Designing a nanobody against dephospho-CoA kinase

The target is dephospho-CoA kinase, the enzyme that completes coenzyme A synthesis, from an unclassified member of candidate division Zixibacteria. The sequence used may be one domain of the protein. The site is mostly helical, with a few loop residues, and mixes nonpolar side chains with charged ones.

Target sequence: MAGGQMTVIGLTGGPGTGKSLAARYLADKGAIILSGDQAGKRAVEEYPAVLRSLEKTFGNAILNTDGTLNRRMMGRIAFSDPEAHQKLNEIVHPRLLKILKSDLKKAKSKLIVIDAALIFEWGVADWCDYILVVIARRDIRLKRLKSQGLSRREAEDRIGSQIPDREKAALADYVIENNGTKASLKKNIDRFVKLLP

Starting nanobody: QVQLVESGGGLVQAGGSLRLSCAASGSISGFNTVGWYRQAPGKQREVVATSYPGGLTYYADSVKGRFTISRDNDKNTVDLQMNNLKPEDTADYYCRANMNFFGGDSAAYWGQGTQVTVSS

Predicted starting complex, target first:
């Protein structure tokens, strides 16, 4: 390839910002999307040793009747006890990161997107050439989350449990404000892609 | 049960220094991010500094160059060294930590706060 190099974009954004739609527009531009959420699910579903370690550590309460992980119960246990959360991370997170890193090495595209709300929190920002953050005004985020079925309190809790958008924006290389239409977001994504080397 | 307890607040003259400390009831390495926020009377709570994995830190523009956040995994604390304090730094200071679950789930935990007053 003449002068070609893979460019790795970290795509992040909080609840209700429209990050998922931004990811779709990047995919329409030819990007391969690596989902952090799917990597976490794969770490448990595709690696039986991980699930066995979770069962050994937390007991059968974290399993559904079919032997798969009960994510709701696991989350409840982990978020109530810092030692439980540390043990969960020690078991799952290394495999999650290995999956993402392997997928990154296997990807054959000039544009790769790591789509994850928690890029900074997972410590993977250094894997990316550029970080793009999608932000939106709080009132718009609340409206979007409520249209997805959350109560106002649930939406406020989802927003408040994550690092504030303005902090992420200060750490990112590029910021897209998604306060308007889908067409406006698409135009901003088009401009962003044109700015890449 | 997650508990964060702040200490080190007090009254200080402008230009002075204070060191705030946040003790965690569980292992500090069990949190993905830890940080300091502040709330001045009549204002919204705002981020002051955040420590991320891999040595990445965030500082609000108003405190850059004056404040330093550090983690001490051995002491199980998150400290905020505040130098060259200004009356505008007067606020309640809160420790915050986050836990993350794969799939994007996150939870935030707060201390009860420690008061910092900077007199001119």
């Amino acid at each position: 390839m003449a002068g070609g190099q893979m460019t790795v974009i970290g795509l992040t954004g909080g609840p209700g910002t429209g990050k998922s739609l931004a990811a779709r527009y990047l995919a329409d531009k030819g990007a391969i999307i690596l989902s952090g959420d799917q990597a976490g699910k794969r770490a448990v579903e595709e690696y039986p040793a991980v699930l066995r370690s979770l069962e050994k550590t937390f007991g059968n309460a974290i399993l559904n009747t079919d032997g798969t992980l009960n994510r709701r119960m696991m989350g409840r246990i982990a978020f109530s006890d810092p030692e439980a959360h540390q043990k969960l991370n020690e078991i799952v997170h290394p495999r999650l990161l290995k999956i993402l890193k392997s997928d990154l090495k296997k990807a054959k595209s000039k544009l790769i997107v790591i789509d994850a709300a928690l890029i900074f929190e997972w410590g993977v920002a250094d894997w990316c050439d550029y970080i793009l953050v999608v932000i939106a005004r709080r009132d718009i985020r609340l409206k979007r989350l409520k249209s997805q079925g959350l109560s106002r309190r649930e939406a406020e809790d989802r927003i408040g449990s994550q690092i504030p958008d303005r902090e992420k924006a200060a750490l990112a290389d590029y910021v897209i404000e998604n306060n308007g239409t889908k067409a406006s977001l698409k135009k901003n994504i088009d401009r962003f892609v044109k700015l890449l080397p | 049960q997650v508990q964060l307890v702040e200490s080190g607040g007090g009254l200080v003259q402008a230009g002075g220094s204070l060191r705030l400390s946040c003790a965690a009831s569980g292992s500090i390495s069990g949190f993905n991010t830890v940080g300091w926020y502040r709330q001045a009377p009549g204002k919204q709570r705002e981020v002051v500094a955040t420590s991320y994995p891999g040595g990445l830190t965030y500082y609000a523009d108003s405190v850059k160059g004056r404040f330093t956040i550090s983690r001490d995994n051995d002491k199980n604390t998150v400290d905020l060294q505040m130098n060259n304090l200004k009356p505008e730094d007067t606020a309640d200071y809160y420790c915050r930590a986050n836990m993350n679950f794969f799939g994007g789930d996150s939870a935030a935990y707060w201390g009860q706060g420690t008061q910092v007053t900077v007199s001119s």

Numbering runs sequentially along each chain and follows no antibody scheme. Every structure and outcome here comes from computation, and none from experiment.

In the starting model, the nanobody's third binding loop, CDR3, places F101 against target M74, G75, F79 and L88, and F102 against target G40, V44, R71 and V92. It also hydrogen bonds to the target backbone from G160 to Q162. CDR2 covers target F120, E121, E167 and L171, while CDR1 lies by target P82, H85 and Q86. Each mutant carries one or more swaps in the nanobody and is compared with the best design so far, from which it is made.

1. P53->S/G54->S/F102->W is predicted to strengthen binding. In CDR2, P53 rests against target E121 and G54 has no steady partner, whereas the two serines hydrogen bond to the target backbone at E121 and F120. In CDR3, tryptophan keeps the phenylalanine's contacts with target G40, V44 and V92 and extends to D37, L88, L96 and W122. The larger ring plausibly fills this mostly nonpolar pocket more fully, but its contribution cannot be separated from that of the serines. All three swaps are carried forward.

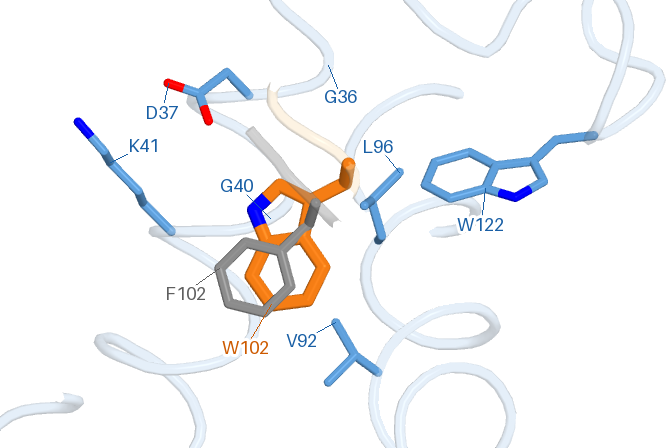
F102->W among target residues including G40, V92, L96 and W122, with the old side chain gray, the new one orange and the target's residues blue. Dashes in these pictures mark polar contacts in a single prediction; the text follows the consensus of the predictions, so the two can differ.

2. G30->I/F101->T/W102->I underperforms by a wide margin in silico. Binder I30 touches target P82 and Q86, but the glycine's backbone hydrogen bond to target H85 is gone. Threonine at 101 gives up the ring's packing against target R71, M74, F79 and L88 and only grazes H85 and L118. Isoleucine at 102 still reaches target V92, L96 and W122, but no longer D37, G40 or V44. Shrinking two neighboring aromatics is a likely cause, although no single swap can be blamed.

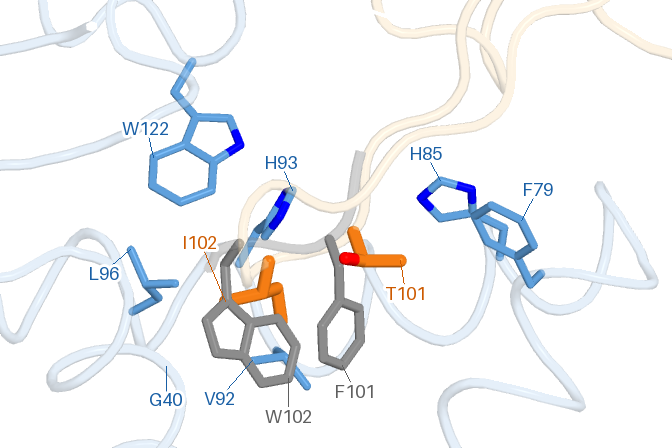
W102->I and F101->T with target G40, F79, H85, V92, H93, L96 and W122.

3. For D105->E, the predicted effect is positive. Both acids lie against target F79, but glutamate, longer by one methylene group, also forms a salt bridge with target R71. The charge is unchanged, so the extra reach probably explains the gain, which comes despite some lost hydrogen bonding at binder S106. This mutant becomes the best design so far.

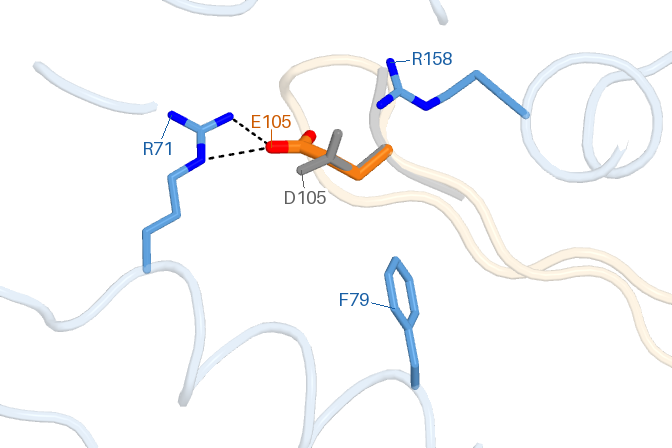
D105->E beside target R71, F79 and R158.

4. L56->I/G103->E/G104->R is predicted to be severely damaging. The mutant cannot be placed reliably on the target, so only the old contacts are available. Binder L56 lies on target F120 and L171, G103 skims target D37, R71 and A117, and G104 makes a backbone hydrogen bond to target Q162. Large charged residues may crowd the site or prevent a turn that needs glycine, but this mutant alone cannot show which swap is responsible.

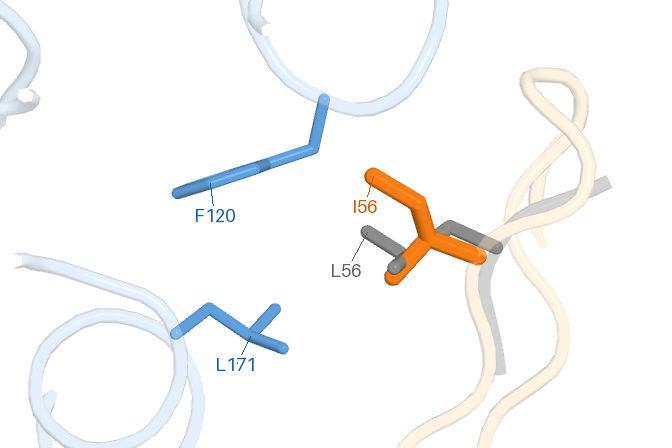
L56->I, laid onto the earlier design's pose, with target F120 and L171.

5. N32->D is predicted to be tolerated, with no clear gain. The asparagine rests against target E121, while the aspartate instead hydrogen bonds to target H85. One modest interaction seems to replace another, and the swap is not kept.

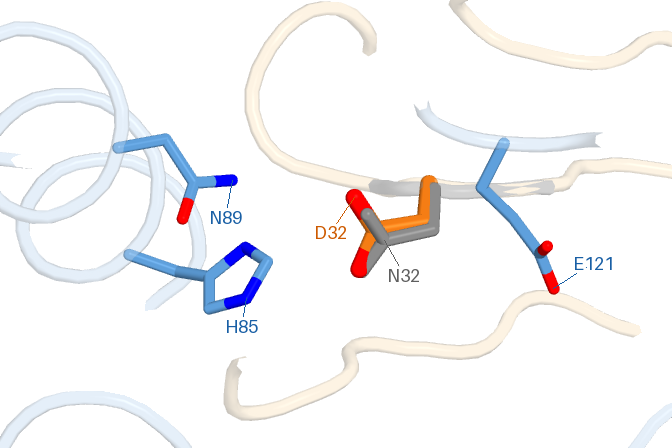
N32->D near target H85, N89 and E121.

6. G26->Y/N32->Q/Y58->V is predicted to weaken binding greatly. Tyrosine at 26 makes fuller contact with target P82, and glutamine at 32 stays on target E121. At 58, the tyrosine spans target E167, A170 and L171, but valine reaches only L171. CDR1 also loses the hydrogen bonds from S27 and G30 to target Q86 and H85, though binder S29 gains one to Q86. Reduced cover of the target helix, a disturbed CDR1, or both could account for the result.

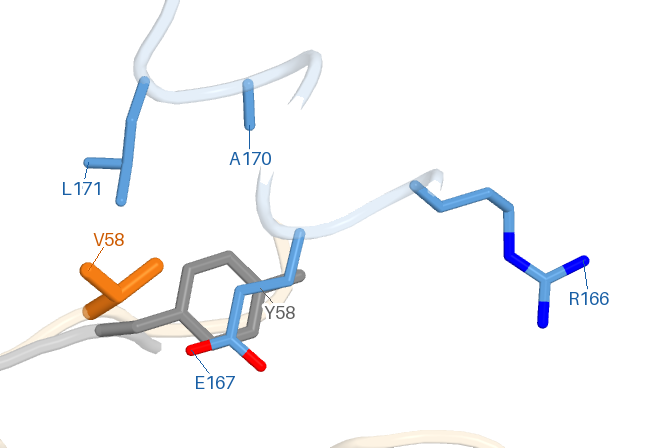
Y58->V with target R166, E167, A170 and L171.

7. F101->Q has a negative predicted effect. The phenylalanine sits among target R71, M74, G75 and L88. Glutamine exchanges these partners for contact with target F79 and a hydrogen bond to H85, while binder W102 loses touch with target V44 and L69. A new hydrogen bond apparently does not repay the loss of a ring in largely nonpolar surroundings.

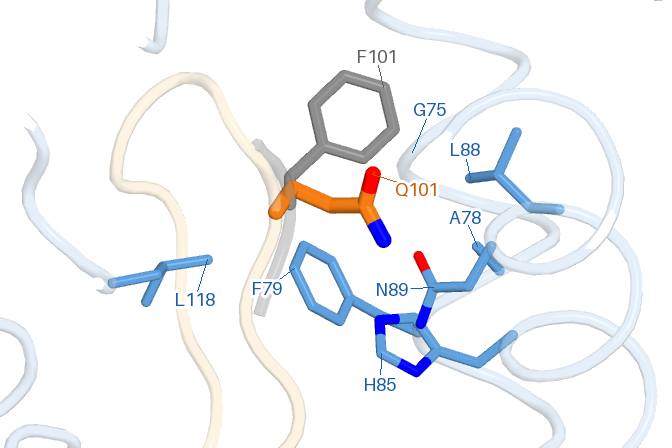
F101->Q amid target residues including G75, F79, H85 and L88.

8. A108->L underperforms the best design so far in silico. Both side chains touch target S161, and binder V47 loses its contact with target P164. These small differences do not clearly explain the result, though there may be too little room for leucine.

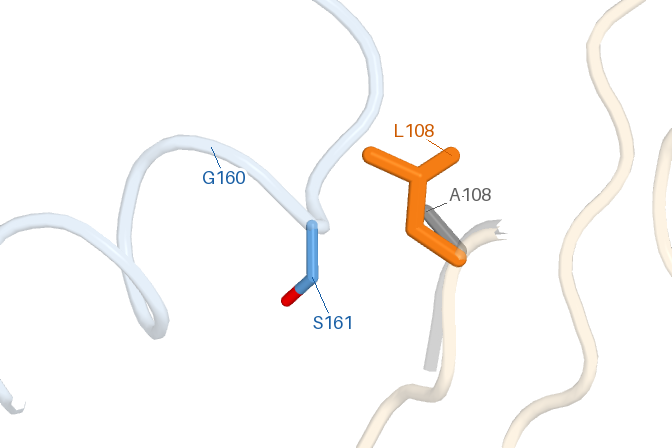
A108->L next to target G160 and S161.

9. The predicted effect of S53->H/S106->Q/A107->W is strongly negative. Histidine at 53 loses the serine's hydrogen bond to the backbone of target E121 and finds no stable partner. Glutamine at 106 hydrogen bonds to target Q162 in place of S161 and also touches L118, while tryptophan at 107 lies on target F79, as alanine does. All three swaps add bulk where small residues sit close to the target, so crowding is plausible, but their effects cannot be separated.

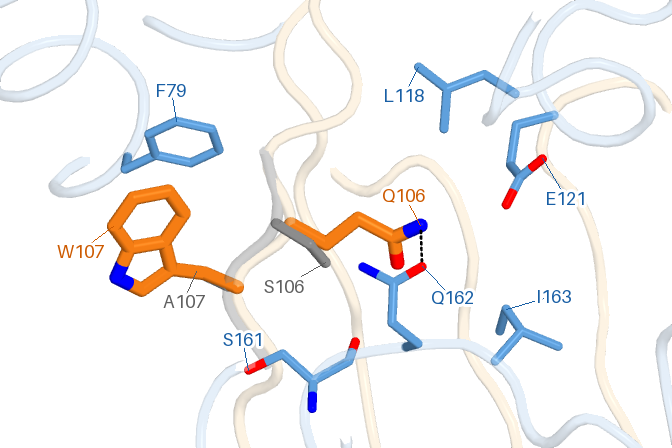
S106->Q and A107->W with target residues including F79, L118, S161 and Q162.

10. E105->R is predicted to weaken binding. Arginine retains the contact with target F79, but the salt bridge to target R71 disappears, as does the packing of binder F101 on that residue. Aspartate, glutamate and arginine all touch F79, so the preference for glutamate probably reflects a negative charge that can reach R71.

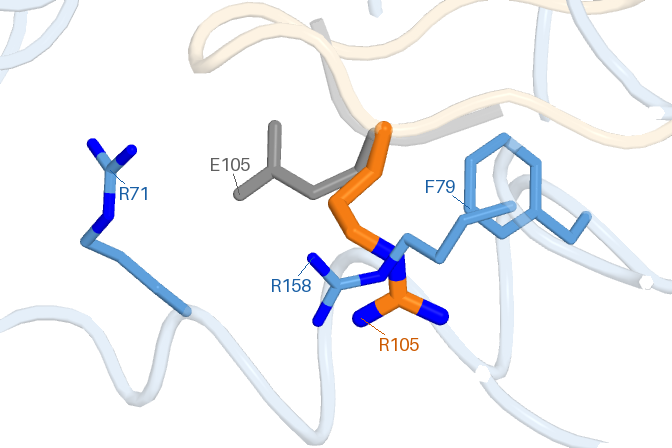
E105->R beside target R71, F79 and R158.

11. S29->I leaves predicted binding about the same. Serine only brushes target Q86, and isoleucine settles against it more fully. Nonpolar contact with this polar side chain seems to be worth little, and the serine stays.

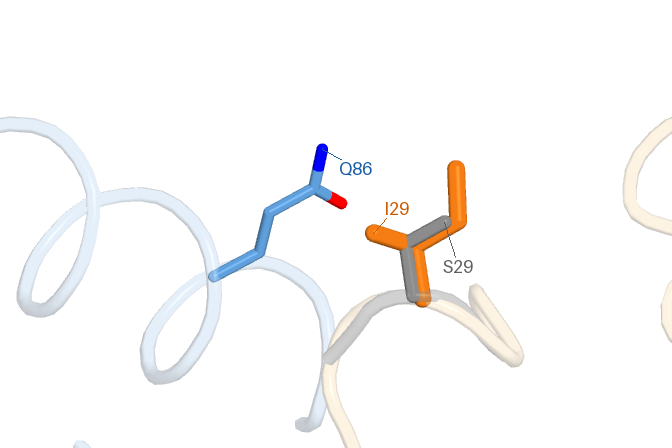
S29->I next to target Q86.

12. Y58->R is predicted to be damaging. Arginine covers the same target residues as tyrosine, E167, A170 and L171, and adds a salt bridge to E167. Elsewhere, the losses include a hydrogen bond from binder R96 to the backbone of target S161. The flat ring may suit this helix surface better than a flexible charged chain does, and an added salt bridge need not improve the interface as a whole.

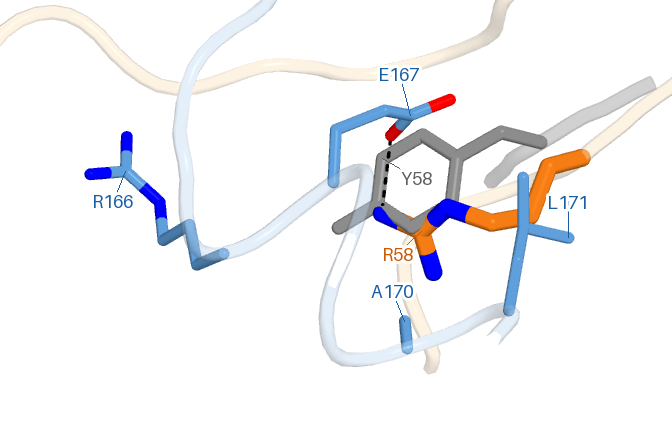
Y58->R with target R166, E167, A170 and L171.

13. S106->A is neutral in silico. Alanine still rests on target S161 but lacks the serine's hydrogen bond to that residue's backbone. The bond therefore appears dispensable, at least when the side chain stays small. The swap is not carried forward.

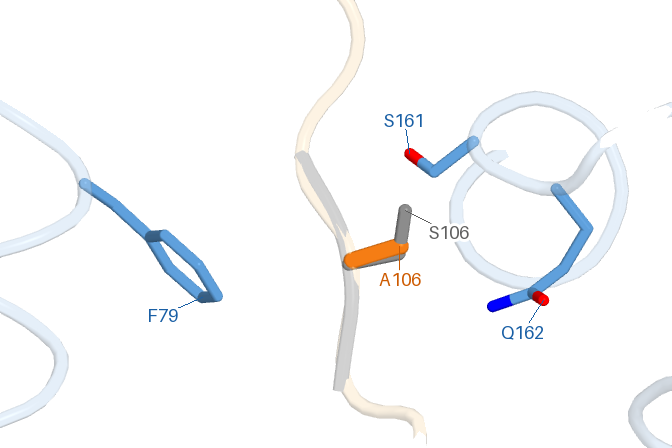
S106->A near target F79, S161 and Q162.

14. W102->R is predicted to weaken binding sharply. Tryptophan occupies a broad pocket lined by target D37, G40, V44, L69, R71, V92, L96 and W122. The mutant yields no dependable model of the complex, so its contacts are unknown. A reasonable inference is that arginine both forfeits the ring's packing and brings a charge that is costly to bury among nonpolar residues.

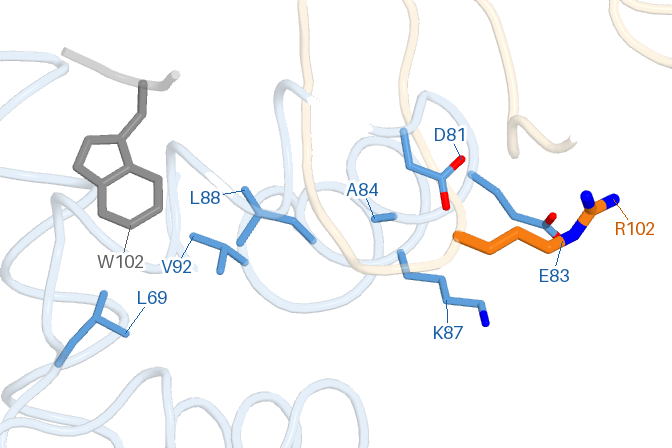
W102->R, laid onto the earlier design's pose, with target residues including L69, L88 and V92.

15. L56->I on its own is predicted to be tolerated. Isoleucine covers target F120 and L171 just as leucine does, offers no advantage and is not kept. This suggests that the large loss in mutant 4 comes from one or both glycine swaps.

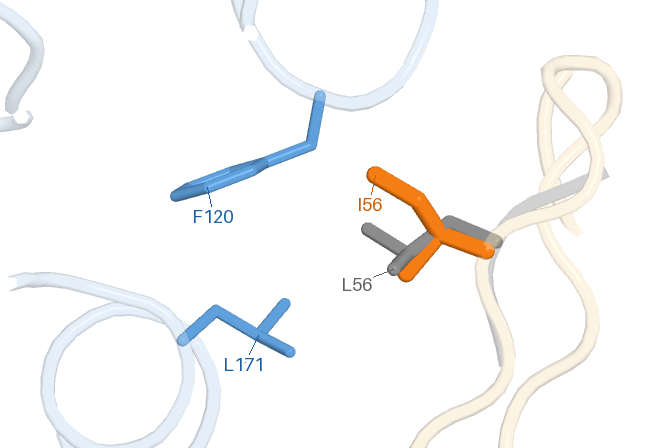
L56->I against target F120 and L171.

16. Y109->D underperforms badly in silico. The tyrosine hydrogen bonds to the backbone of target F79, whereas with aspartate the nanobody's placement is too uncertain to assign contacts. One hydrogen bond hardly explains so large an effect, and the ring may also support the shape of CDR3.

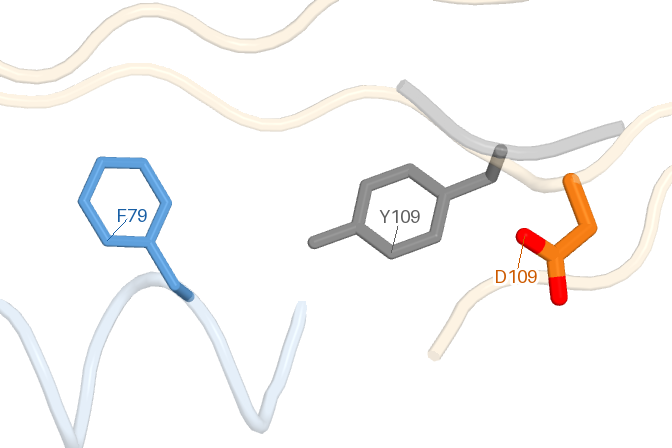
Y109->D beside target F79.

The best design overall is mutant 3, which carries P53->S/G54->S/F102->W/D105->E. It far outperforms the starting nanobody in silico, and its interface is modelled with confidence.

Final nanobody: QVQLVESGGGLVQAGGSLRLSCAASGSISGFNTVGWYRQAPGKQREVVATSYSSGLTYYADSVKGRFTISRDNDKNTVDLQMNNLKPEDTADYYCRANMNFWGGESAAYWGQGTQVTVSS

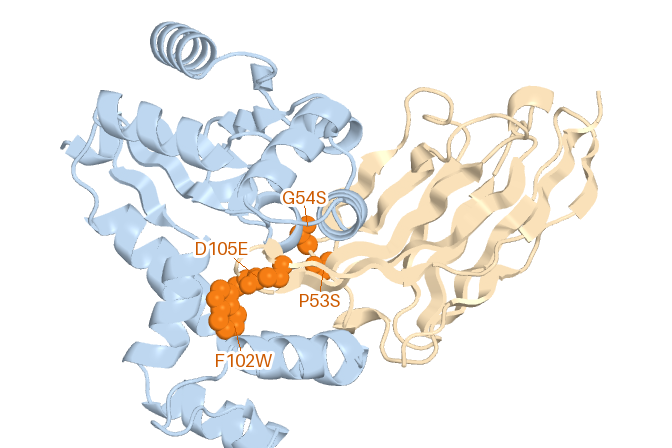
The whole final complex, with the target pale blue, the nanobody pale orange and the side chains that differ from the start as orange spheres.

Against this target, the predictions favor an interface built around two CDR3 aromatics: phenylalanine at 101, against target M74, G75 and L88, and tryptophan at 102, in the pocket that includes target V44, V92, L96 and W122. They also favor glutamate at binder position 105, long enough to pair with target R71, and tyrosine at 109. In CDR2, the preferred design has tyrosine at 58 over target E167, A170 and L171, and leucine or isoleucine serves at 56. Serines at 53 and 54 bond to the target backbone, although their benefit is seen only together with W102.

The predictions argue against a polar residue at binder position 101, arginine at 58, 102 or 105, leucine at 108 and aspartate at 109. Less certainly, since the evidence comes from combined swaps, they favor keeping the glycines at 103 and 104 and small residues at 53, 106 and 107. Positions 29 and 32 each accept a different side chain, but with no predicted gain in binding.